The starting design is a 93-residue helical minibinder directed at a YqaJ viral recombinase domain-containing protein from Mycoplasmatota.

Target: MKRYYYNNKDYFIDKVNKKVIINPELHQKLLNKECVYPYTNFKYGYKKIGGSSLGDILKSTAFSSPFKAFCNYAYLAPKPLIKKYINAGIAIEPKVIDLIDKTLNKNKKDNEPRYDVRGIKAEDYNYNYFKDYDDLINGVPDGLLYYKNYTVLLEIKTAGETKYSTWLNGVPENYKKQAQLYAYILGIQKYWIVTTFLKEEDYFDPENYPINQRRLKKFAFEVNVEEAKDDLEYAKNWYKQFIYKGESPEYNTTRDGELLEYLECENEEQWAALIVKWKKLGKCDPDFEG

Starting binder: GSDPELDEELRKAHKEIQKKYKFAGSSKKGLKKFKDALNDMIGLLNQANLKSDDDEIDKLIFELGIMIEKVKEDPDSTYKQFVKTFKKFMKAR

Predicted structure:
């Protein structure tokens, strides 16, 4: 369990302008990919723009936080405080991919074209899907579907069951932006967001998720090329404006409150005390280690 | 509708729901089996909607979700609502 950066040492919180400023020496090391993981010889720099935080950069929803995106790319964010959502996504994604494959190919005759439905694991590609693109974008689609002469990009989402009617009225814009940008970068014209809707009990045993007894919806879209181009340009300019300068976007004390608590820690002792506080308040898992 | 295989599967699921309803008032196990049969129809409808973007299927899934939440409270009213809703859905296909 390692936290690398602390307040008043590696970065500074400007409470007047509501931003974080990276220590200039650290900033140059991050820009030049000269930081070294503790007890190794492996070097790192600022993270590239990733899919899960793209919606934050684009301010695509009311909950979007460009400040959170900056902190993620600068190693200024804790690991997920609550793991059940991530664990559910990992366990259930293959089940959704399998369901799509079996459903679309059910009862096909030998002479009928079949759907080629592939789940993608990041470890198999080491992020090479965007390797030949601009060095600022990184990501791995959840899946690809090939049928005859066209390809569909697949993004698999899990959501709580209470969100079902909300999603029918509109897919969260951050997820659309992510999937559309991935499809655009890969030259793919179509993308699907396929969401399954979990009961609260499902988060405790996602490996045995009863996919055929839960609501699931495919949302099919075509890439809006002009929107995707504008989004990509905006994200690159945002990265240049904030990451290259080592100064964050403005934070919001309400929206970013827990992240700000994390950022105020000046040492390991304060961080350990905050973890105890968060556990006591139920803000993180009982076994959260930081 | 335009999918005879789906219609056949839906009719089979309907019969299973009716069968499980008969025992819904006799035990907690019977109630659970009735609820599970309603959930099985949702699974079938999910598969159909992977192939198509049918608003009527979406509406039935939504209504089934509401019914499933009411099963414990009033299984008889829920079954009556299901029969009415399903009949309307199949008639419109």
């Amino acid at each position: 369990m390692k936290r690398y950066y602390y307040n008043n040492k590696d970065y500074f919180i400007d409470k007047v302008n509501k931003k974080v400023i990276i220590n200039p020496e650290l900033h140059q090391k991050l820009l030049n990919k000269e930081c070294v993981y503790p007890y190794t010889n492996f070097k790192y720099g600022y993270k590239k723009i990733g899919g899960s935080s793209l919606g934050d950069i684009l301010k695509s929803t009311a909950f979007s936080s460009p400040f959170k995106a900056f902190c993620n790319y600068a190693y200024l964010a804790p690991k997920p405080l609550i793991k059940k959502y991530i664990n559910a996504g990992i366990a259930i994604e293959p089940k959704v991919i399998d369901l799509i494959d079996k459903t679309l190919n059910k009862n096909k005759k030998d002479n009928e074209p079949r759907y080629d439905v592939r789940g993608i694991k990041a470890e198999d590609y080491n992020y090479n899907y965007f390797k030949d693109y601009d060095d600022l974008i990184n990501g791995v689609p959840d899946g690809l579907l090939y049928y005859k002469n066209y390809t569909v990009l697949l993004e698999i989402k899990t959501a709580g069951e209470t969100k079902y009617s909300t999603w029918l009225n509109g897919v969260p814009e951050n997820y659309k932006k992510q999937a559309q940008l991935y499809a655009y970068i890969l030259g793919i014209q179509k993308y699907w967001i396929v969401t399954t809707f979990l009961k609260e009990e499902d988060y405790f045993d996602p490996e045995n998720y009863p996919i055929n007894q839960r609501r699931l919806k495919k949302f099919a879209f075509e890439v809006n090329v002009e929107e995707a181009k504008d989004d990509l340009e905006y994200a690159k300019n945002w990265y240049k404006q904030f990451i290259y300068k080592g100064e964050s976007p403005e934070y919001n004390t309400t929206r970013d409150g827990e992240l700000l608590e994390y950022l105020e820690c000046e040492n390991e002792e304060q961080w350990a005390a905050l973890i105890v506080k968060w556990k006591k308040l139920g803000k993180c898992d009982p076994d959260f280690e930081g | 509708g335009s999918d005879p295989e789906l219609d056949e599967e839906l009719r089979k699921a309907h019969k299973e729901i009716q069968k499980k309803y008969k025992f819904a008032g006799s035990s907690k196990k019977g109630l659970k089996k009735f609820k599970d049969a309603l959930n099985d129809m949702i699974g079938l409808l999910n598969q159909a909607n992977l192939k198509s973007d049918d608003d009527e299927i979406d509406k039935l899934i939504f209504e089934l979700g509401i019914m499933i939440e009411k099963v414990k409270e009033d299984p008889d009213s829920t079954y009556k609502q299901f029969v009415k809703t399903f009949k309307k859905f199949m008639k419109a296909r």

All structures here are computed, and every verdict on binding comes from a prediction about the interface, with nothing measured.

The binder's second helix runs along the target's loop from Asn212 to Arg215 and the strand that follows, setting binder Leu50 against target Leu99, Ile100, Thr103 and Leu216. The third helix meets target Tyr164, Ser165, Arg215 and Lys217, while the first reaches target Lys106 and Asn107. Each mutant is built on the current lead, the best design so far, which is initially this one.

## Mutant 1: Asp40Tyr

Binder Asp40, on the second helix, hydrogen-bonds to target Gln213. As a result of Asp40Tyr, much of the predicted affinity is lost. The tyrosine finds no steady partner, and the backbone hydrogen bond between binder Gly43 and target Asn212 disappears. The bulky ring may disturb how the helix sits against this loop.

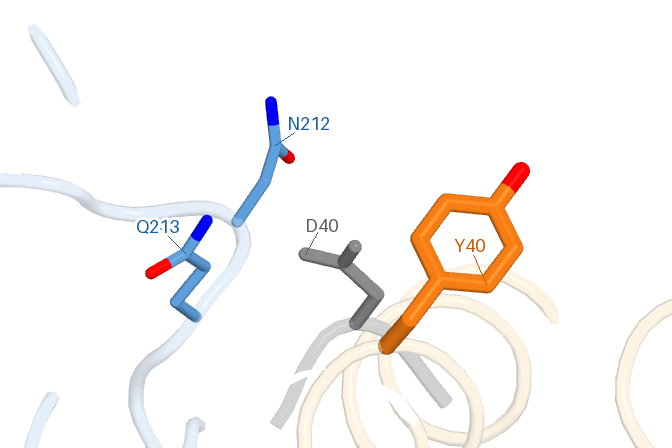
Asp40Tyr beside target Asn212 and Gln213, with the old side chain in gray, the new one in orange and target residues in blue. Here and below, any dashes link polar atoms that lie close in one sampled model; only those that persist from model to model count as bonds in the text.

## Mutant 2: Asp40Pro

The same aspartate, with its bond to target Gln213, now becomes proline. What this variant does to predicted binding is essentially nothing, and the lead is unchanged. Proline has no steady target contact either, but the Gly43 backbone bond survives, while binder Ile42 shifts from target Arg215 to Arg214. The aspartate's hydrogen bond thus appears dispensable, so its loss alone is unlikely to explain the tyrosine result.

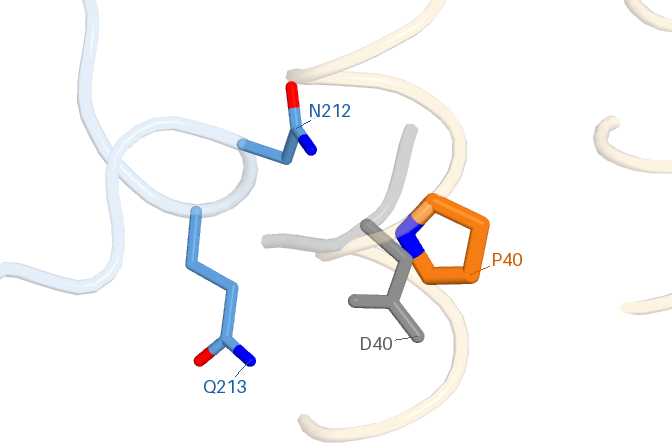
Asp40Pro near target Asn212 and Gln213.

## Mutant 3: Phe62Leu

Binder Phe62, on the third helix, rests against target Tyr164 and Ser165. Once Phe62Leu is introduced, the modelled interaction strengthens, and this mutant becomes the current lead. Leucine keeps the Tyr164 contact and gives up Ser165, while binder Asp58 now reaches target Leu168. A smaller hydrophobic side chain probably lets the two helices settle together more comfortably.

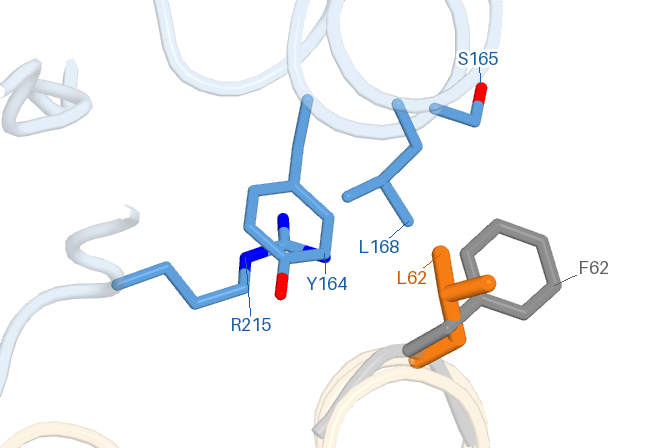
Phe62Leu with target Tyr164, Ser165, Leu168 and Arg215.

## Mutant 4: Asn46Glu and Gln47Asn

Binder Asn46 hydrogen-bonds to the backbone of target Arg214 and Leu216 and lies against Leu216. In the current lead, its neighbor Gln47 touches target Thr103 and hydrogen-bonds to Lys106. The double replacement severely compromises predicted affinity. The mutant cannot be placed reliably on the target, so its contacts are unknown. Glutamate lacks the amide that lets asparagine donate hydrogen bonds to a backbone, and asparagine has less reach than glutamine, so either change could be responsible.

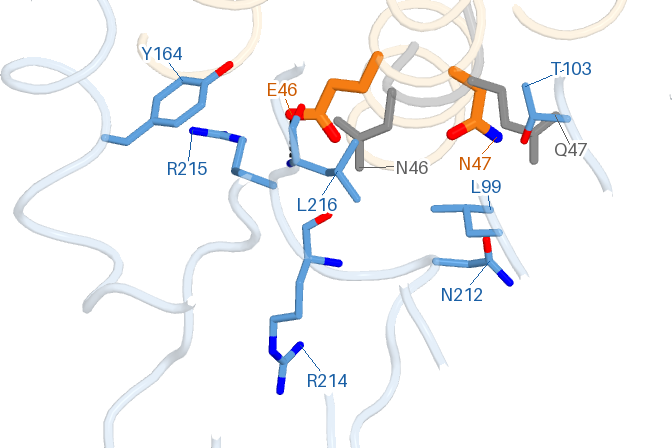
Asn46Glu and Gln47Asn among target Leu99, Thr103, Tyr164, Asn212, Arg214, Arg215 and Leu216.

## Mutant 5: Ile42Leu and Lys51Leu

On the second helix, binder Ile42 leans on target Arg215, and Lys51 on target Thr103. As a result of these two replacements, predicted affinity falls. Leu42 moves over to target Gln213 and Arg214, while Leu51 stays on Thr103. Binder Asp40 loses its bond to Gln213, and Leu62 gains a backbone bond to Arg215. These mixed shifts do not reveal which replacement is costly.

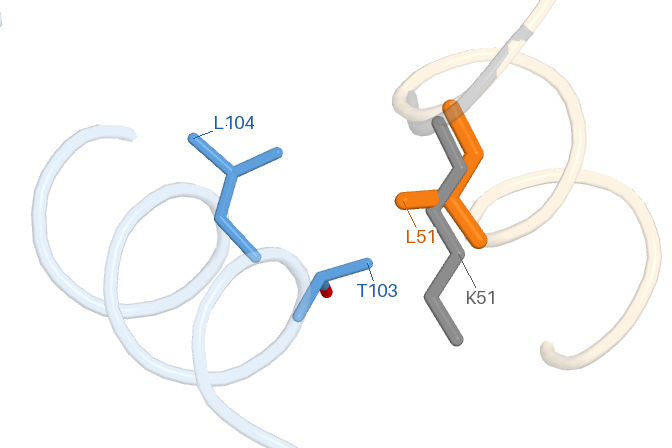
Lys51Leu beside target Thr103 and Leu104.

## Mutant 6: Asp58Gly

Binder Asp58, on the third helix, touches target Leu168 and Lys217 and forms a salt bridge with that lysine. What Asp58Gly does to predicted binding is reduce it sharply. Glycine offers only a backbone hydrogen bond to target Tyr164, and a salt bridge from binder Asp53 to Lys217 also goes. New bonds from binder Asn49 and Ser52 to target Lys218 do not compensate. Losing the acidic partners of Lys217 is the likely cause, and glycine may also loosen the helix.

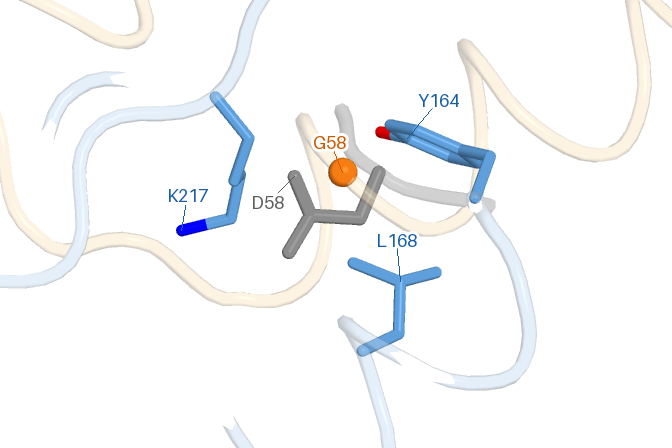
Asp58Gly with target Tyr164, Leu168 and Lys217.

## Mutant 7: Asp53Ile

Binder Asp53 sits in the loop between the second and third helices and pairs with target Lys217. Once Asp53Ile is introduced, the modelled interaction weakens greatly. Isoleucine only grazes the lysine and cannot balance its charge, which again suggests that this basic patch needs acidic partners.

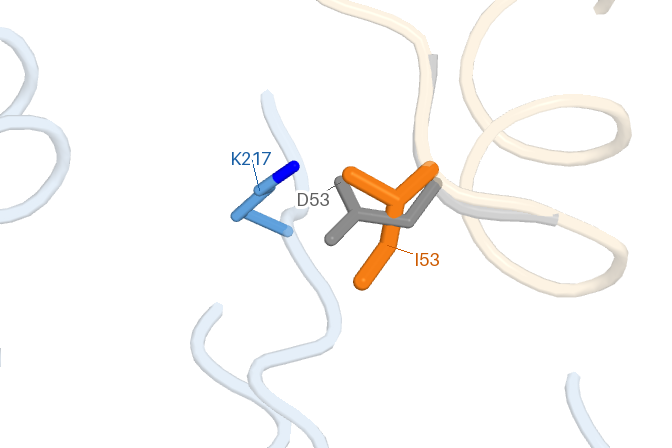
Asp53Ile next to target Lys217.

## Mutant 8: Asp36Asn

Binder Asp36, on the second helix, makes only glancing contact with target Gln213. The Asp36Asn replacement spares predicted affinity, and the lead stays as it is. Asparagine is just as marginally involved, so the charge seems to matter little at this edge of the interface.

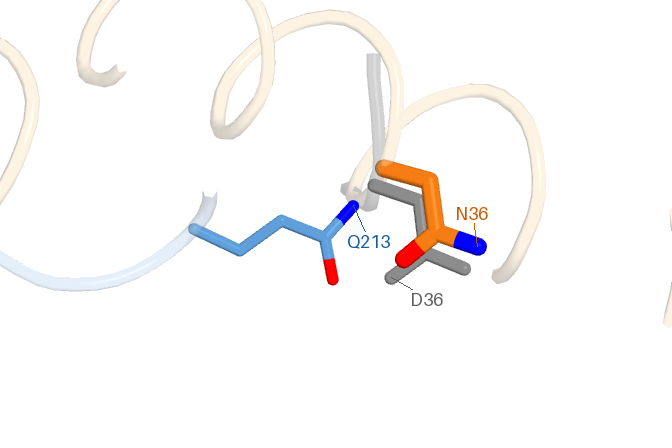
Asp36Asn near target Gln213.

## Mutant 9: Asn49Asp and Ile66Asp

Binder Asn49, late in the second helix, only brushes target Lys217 and Lys218, while Ile66, on the third, has no steady target contact. As a result of the two replacements, predicted affinity is gained, and both pass into the current lead.

Asp49 lies against Lys217, forms a salt bridge with it and hydrogen-bonds to the backbone of Lys218. Binder Asp53 switches its salt bridge from Lys217 to Lys218, so both lysines have acidic partners. Asp66 remains out of steady contact. The contacts point toward Asp49, but neither replacement is tested alone.

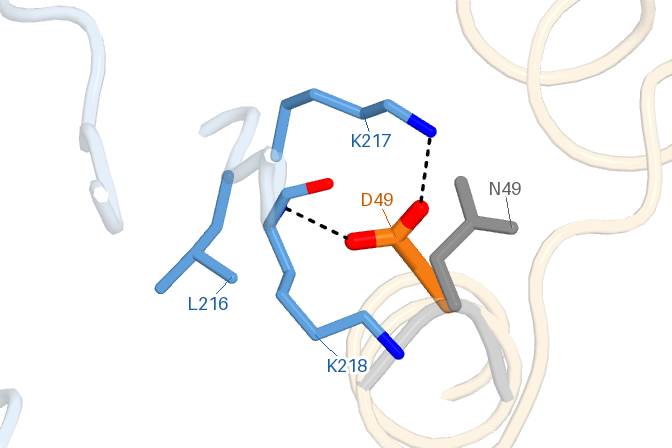
Asn49Asp with target Leu216, Lys217 and Lys218.

## Mutant 10: Gly43Phe

Binder Gly43 forms a backbone-to-backbone hydrogen bond with target Asn212. What Gly43Phe does to predicted binding, relative to the new lead, is reduce it. The ring reaches target Leu99 and Asn212, but the backbone bond is gone, and binder Asp36, Asn39 and Asp40 all lose their contacts with target Gln213. Having no side chain probably lets glycine approach this loop more closely.

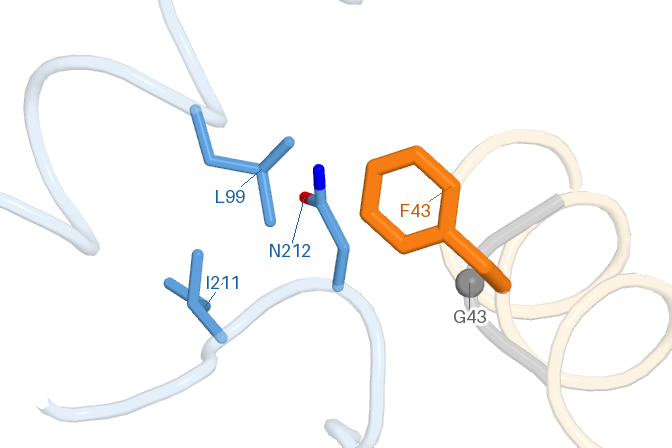
Gly43Phe among target Leu99, Ile211 and Asn212.

## Mutant 11: Asp36Gly

In the current lead, binder Asp36 makes a backbone hydrogen bond to target Gln213. Once Asp36Gly is introduced, the modelled interaction persists much as before, and the lead is kept. Glycine hardly meets Gln213, so neither the side chain nor that bond seems to contribute much.

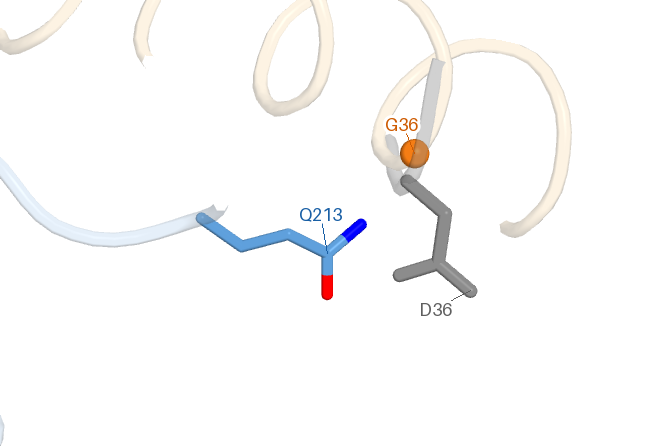
Asp36Gly near target Gln213.

## Mutant 12: Gly43Phe and Glu69Asp

The replacement of binder Gly43, backbone partner of target Asn212, is now combined with shortening Glu69, which lies on the third helix near the like-charged target Glu161. This pair compromises predicted affinity. Phe43 again trades the backbone bond for contact with Leu99 and Asn212, and hydrogen bonds to target Gln213 and Lys106 vanish. Asp69 remains close to Glu161, so any repulsion presumably persists. Since Gly43Phe is unfavorable alone, it could account for the drop.

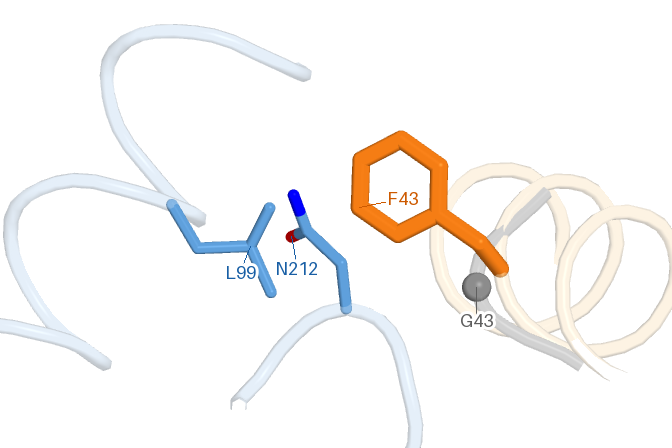
Gly43Phe beside target Leu99 and Asn212.

## Mutant 13: Ile42Thr

Binder Ile42 rests on target Arg215. As a result of Ile42Thr, predicted affinity is neither appreciably gained nor lost, so the lead keeps isoleucine. Threonine holds the same contact. It shares isoleucine's branched shape but is smaller and polar, which suggests that a strongly hydrophobic residue is unnecessary here.

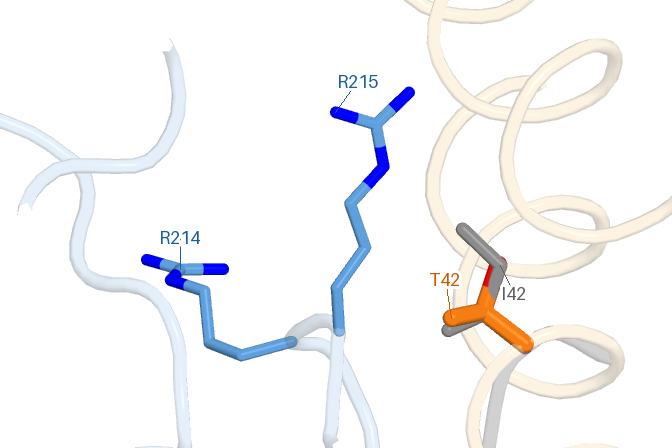
Ile42Thr with target Arg214 and Arg215.

## Mutant 14: Gln47Val

Binder Gln47 lies against target Thr103 and hydrogen-bonds to Lys106. What Gln47Val does to predicted binding is reduce it. Valine still touches Thr103 but has no polar group to offer the lysine. The long amide probably matters because it serves both residues at once.

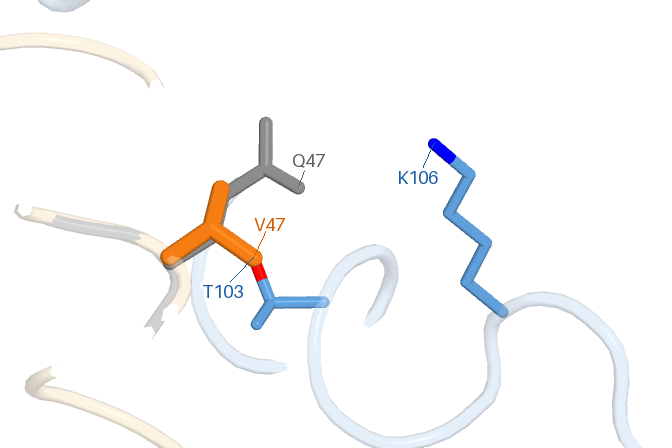
Gln47Val beside target Thr103 and Lys106.

## Mutant 15: Ile42Arg

Binder Ile42, in contact with target Arg215, now becomes arginine. Once it is introduced, the modelled interaction weakens greatly. Arg42 hydrogen-bonds to the backbone of target Gln213 but brings its positive charge close to Arg215. Binder Asp36, Asp40 and Gly43 lose their bonds to the loop, and a new salt bridge from binder Asp66 to Arg215 does not make up the loss. Repulsion and extra length likely unseat this part of the helix.

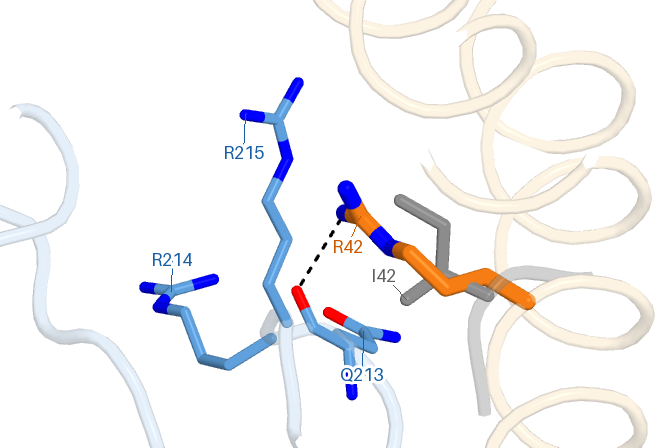
Ile42Arg with target Gln213, Arg214 and Arg215.

## Mutant 16: Asp40His and Ile42Leu

Binder Asp40 hydrogen-bonds to target Gln213, and Ile42 touches Arg215. The double replacement spares predicted affinity and is not carried forward. His40 has no steady partner, and Leu42 again moves to Gln213 and Arg214. Binder Asp36 loses its backbone bond, while Asp58 and Ile61 gain backbone bonds to target Tyr164 and Arg215, and Lys51 reaches target Leu104. Tolerance of Leu42 here hints that Lys51Leu was the costly change in mutant 5, although the backgrounds differ.

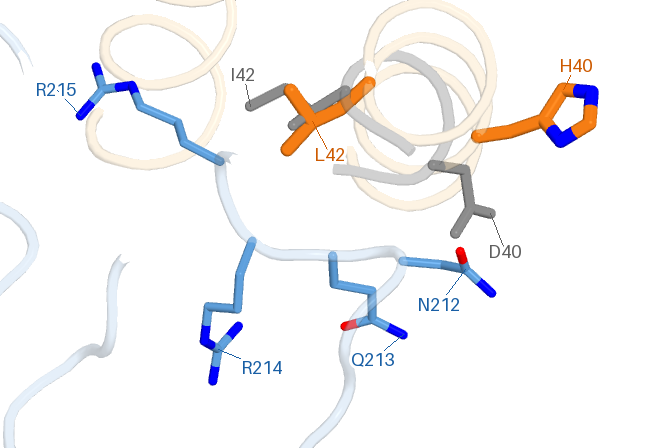
Asp40His and Ile42Leu along target Asn212, Gln213, Arg214 and Arg215.

## What this target wants

The best design overall is mutant 9, which carries Asn49Asp, Phe62Leu and Ile66Asp. It is predicted to bind better than the starting design, and its interface is modelled with confidence.

Final binder: GSDPELDEELRKAHKEIQKKYKFAGSSKKGLKKFKDALNDMIGLLNQADLKSDDDEIDKLILELGDMIEKVKEDPDSTYKQFVKTFKKFMKAR

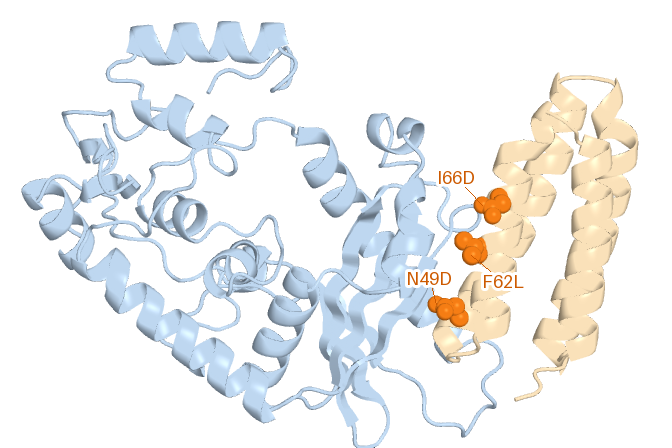
The final complex, with the target in pale blue, the binder in pale orange and side chains that differ from the start as orange spheres.

The predictions favor acidic side chains facing target Lys217 and Lys218. Aspartates at binder positions 53 and 58 are costly to remove, and one at 49 joins them, though its apparent benefit cannot be separated from Ile66Asp. Against target Tyr164, leucine is preferred to phenylalanine at binder position 62. Binder Leu50 and Ile61 supply further hydrophobic contact, but neither is varied.

Along the second helix, the predictions favor glycine at 43, close to the backbone of target Asn212, and glutamine at 47, spanning target Thr103 and Lys106. Asn46, which bonds to the target backbone, and Lys51 seem worth keeping, although each is changed only as part of a pair.

Binder position 36 is permissive, 40 tolerates some substitutes, and 42 accepts modest, uncharged side chains. The models argue against tyrosine at 40, phenylalanine at 43, a positive charge at 42 beside target Arg215, and stripping acidic partners from the target's two lysines.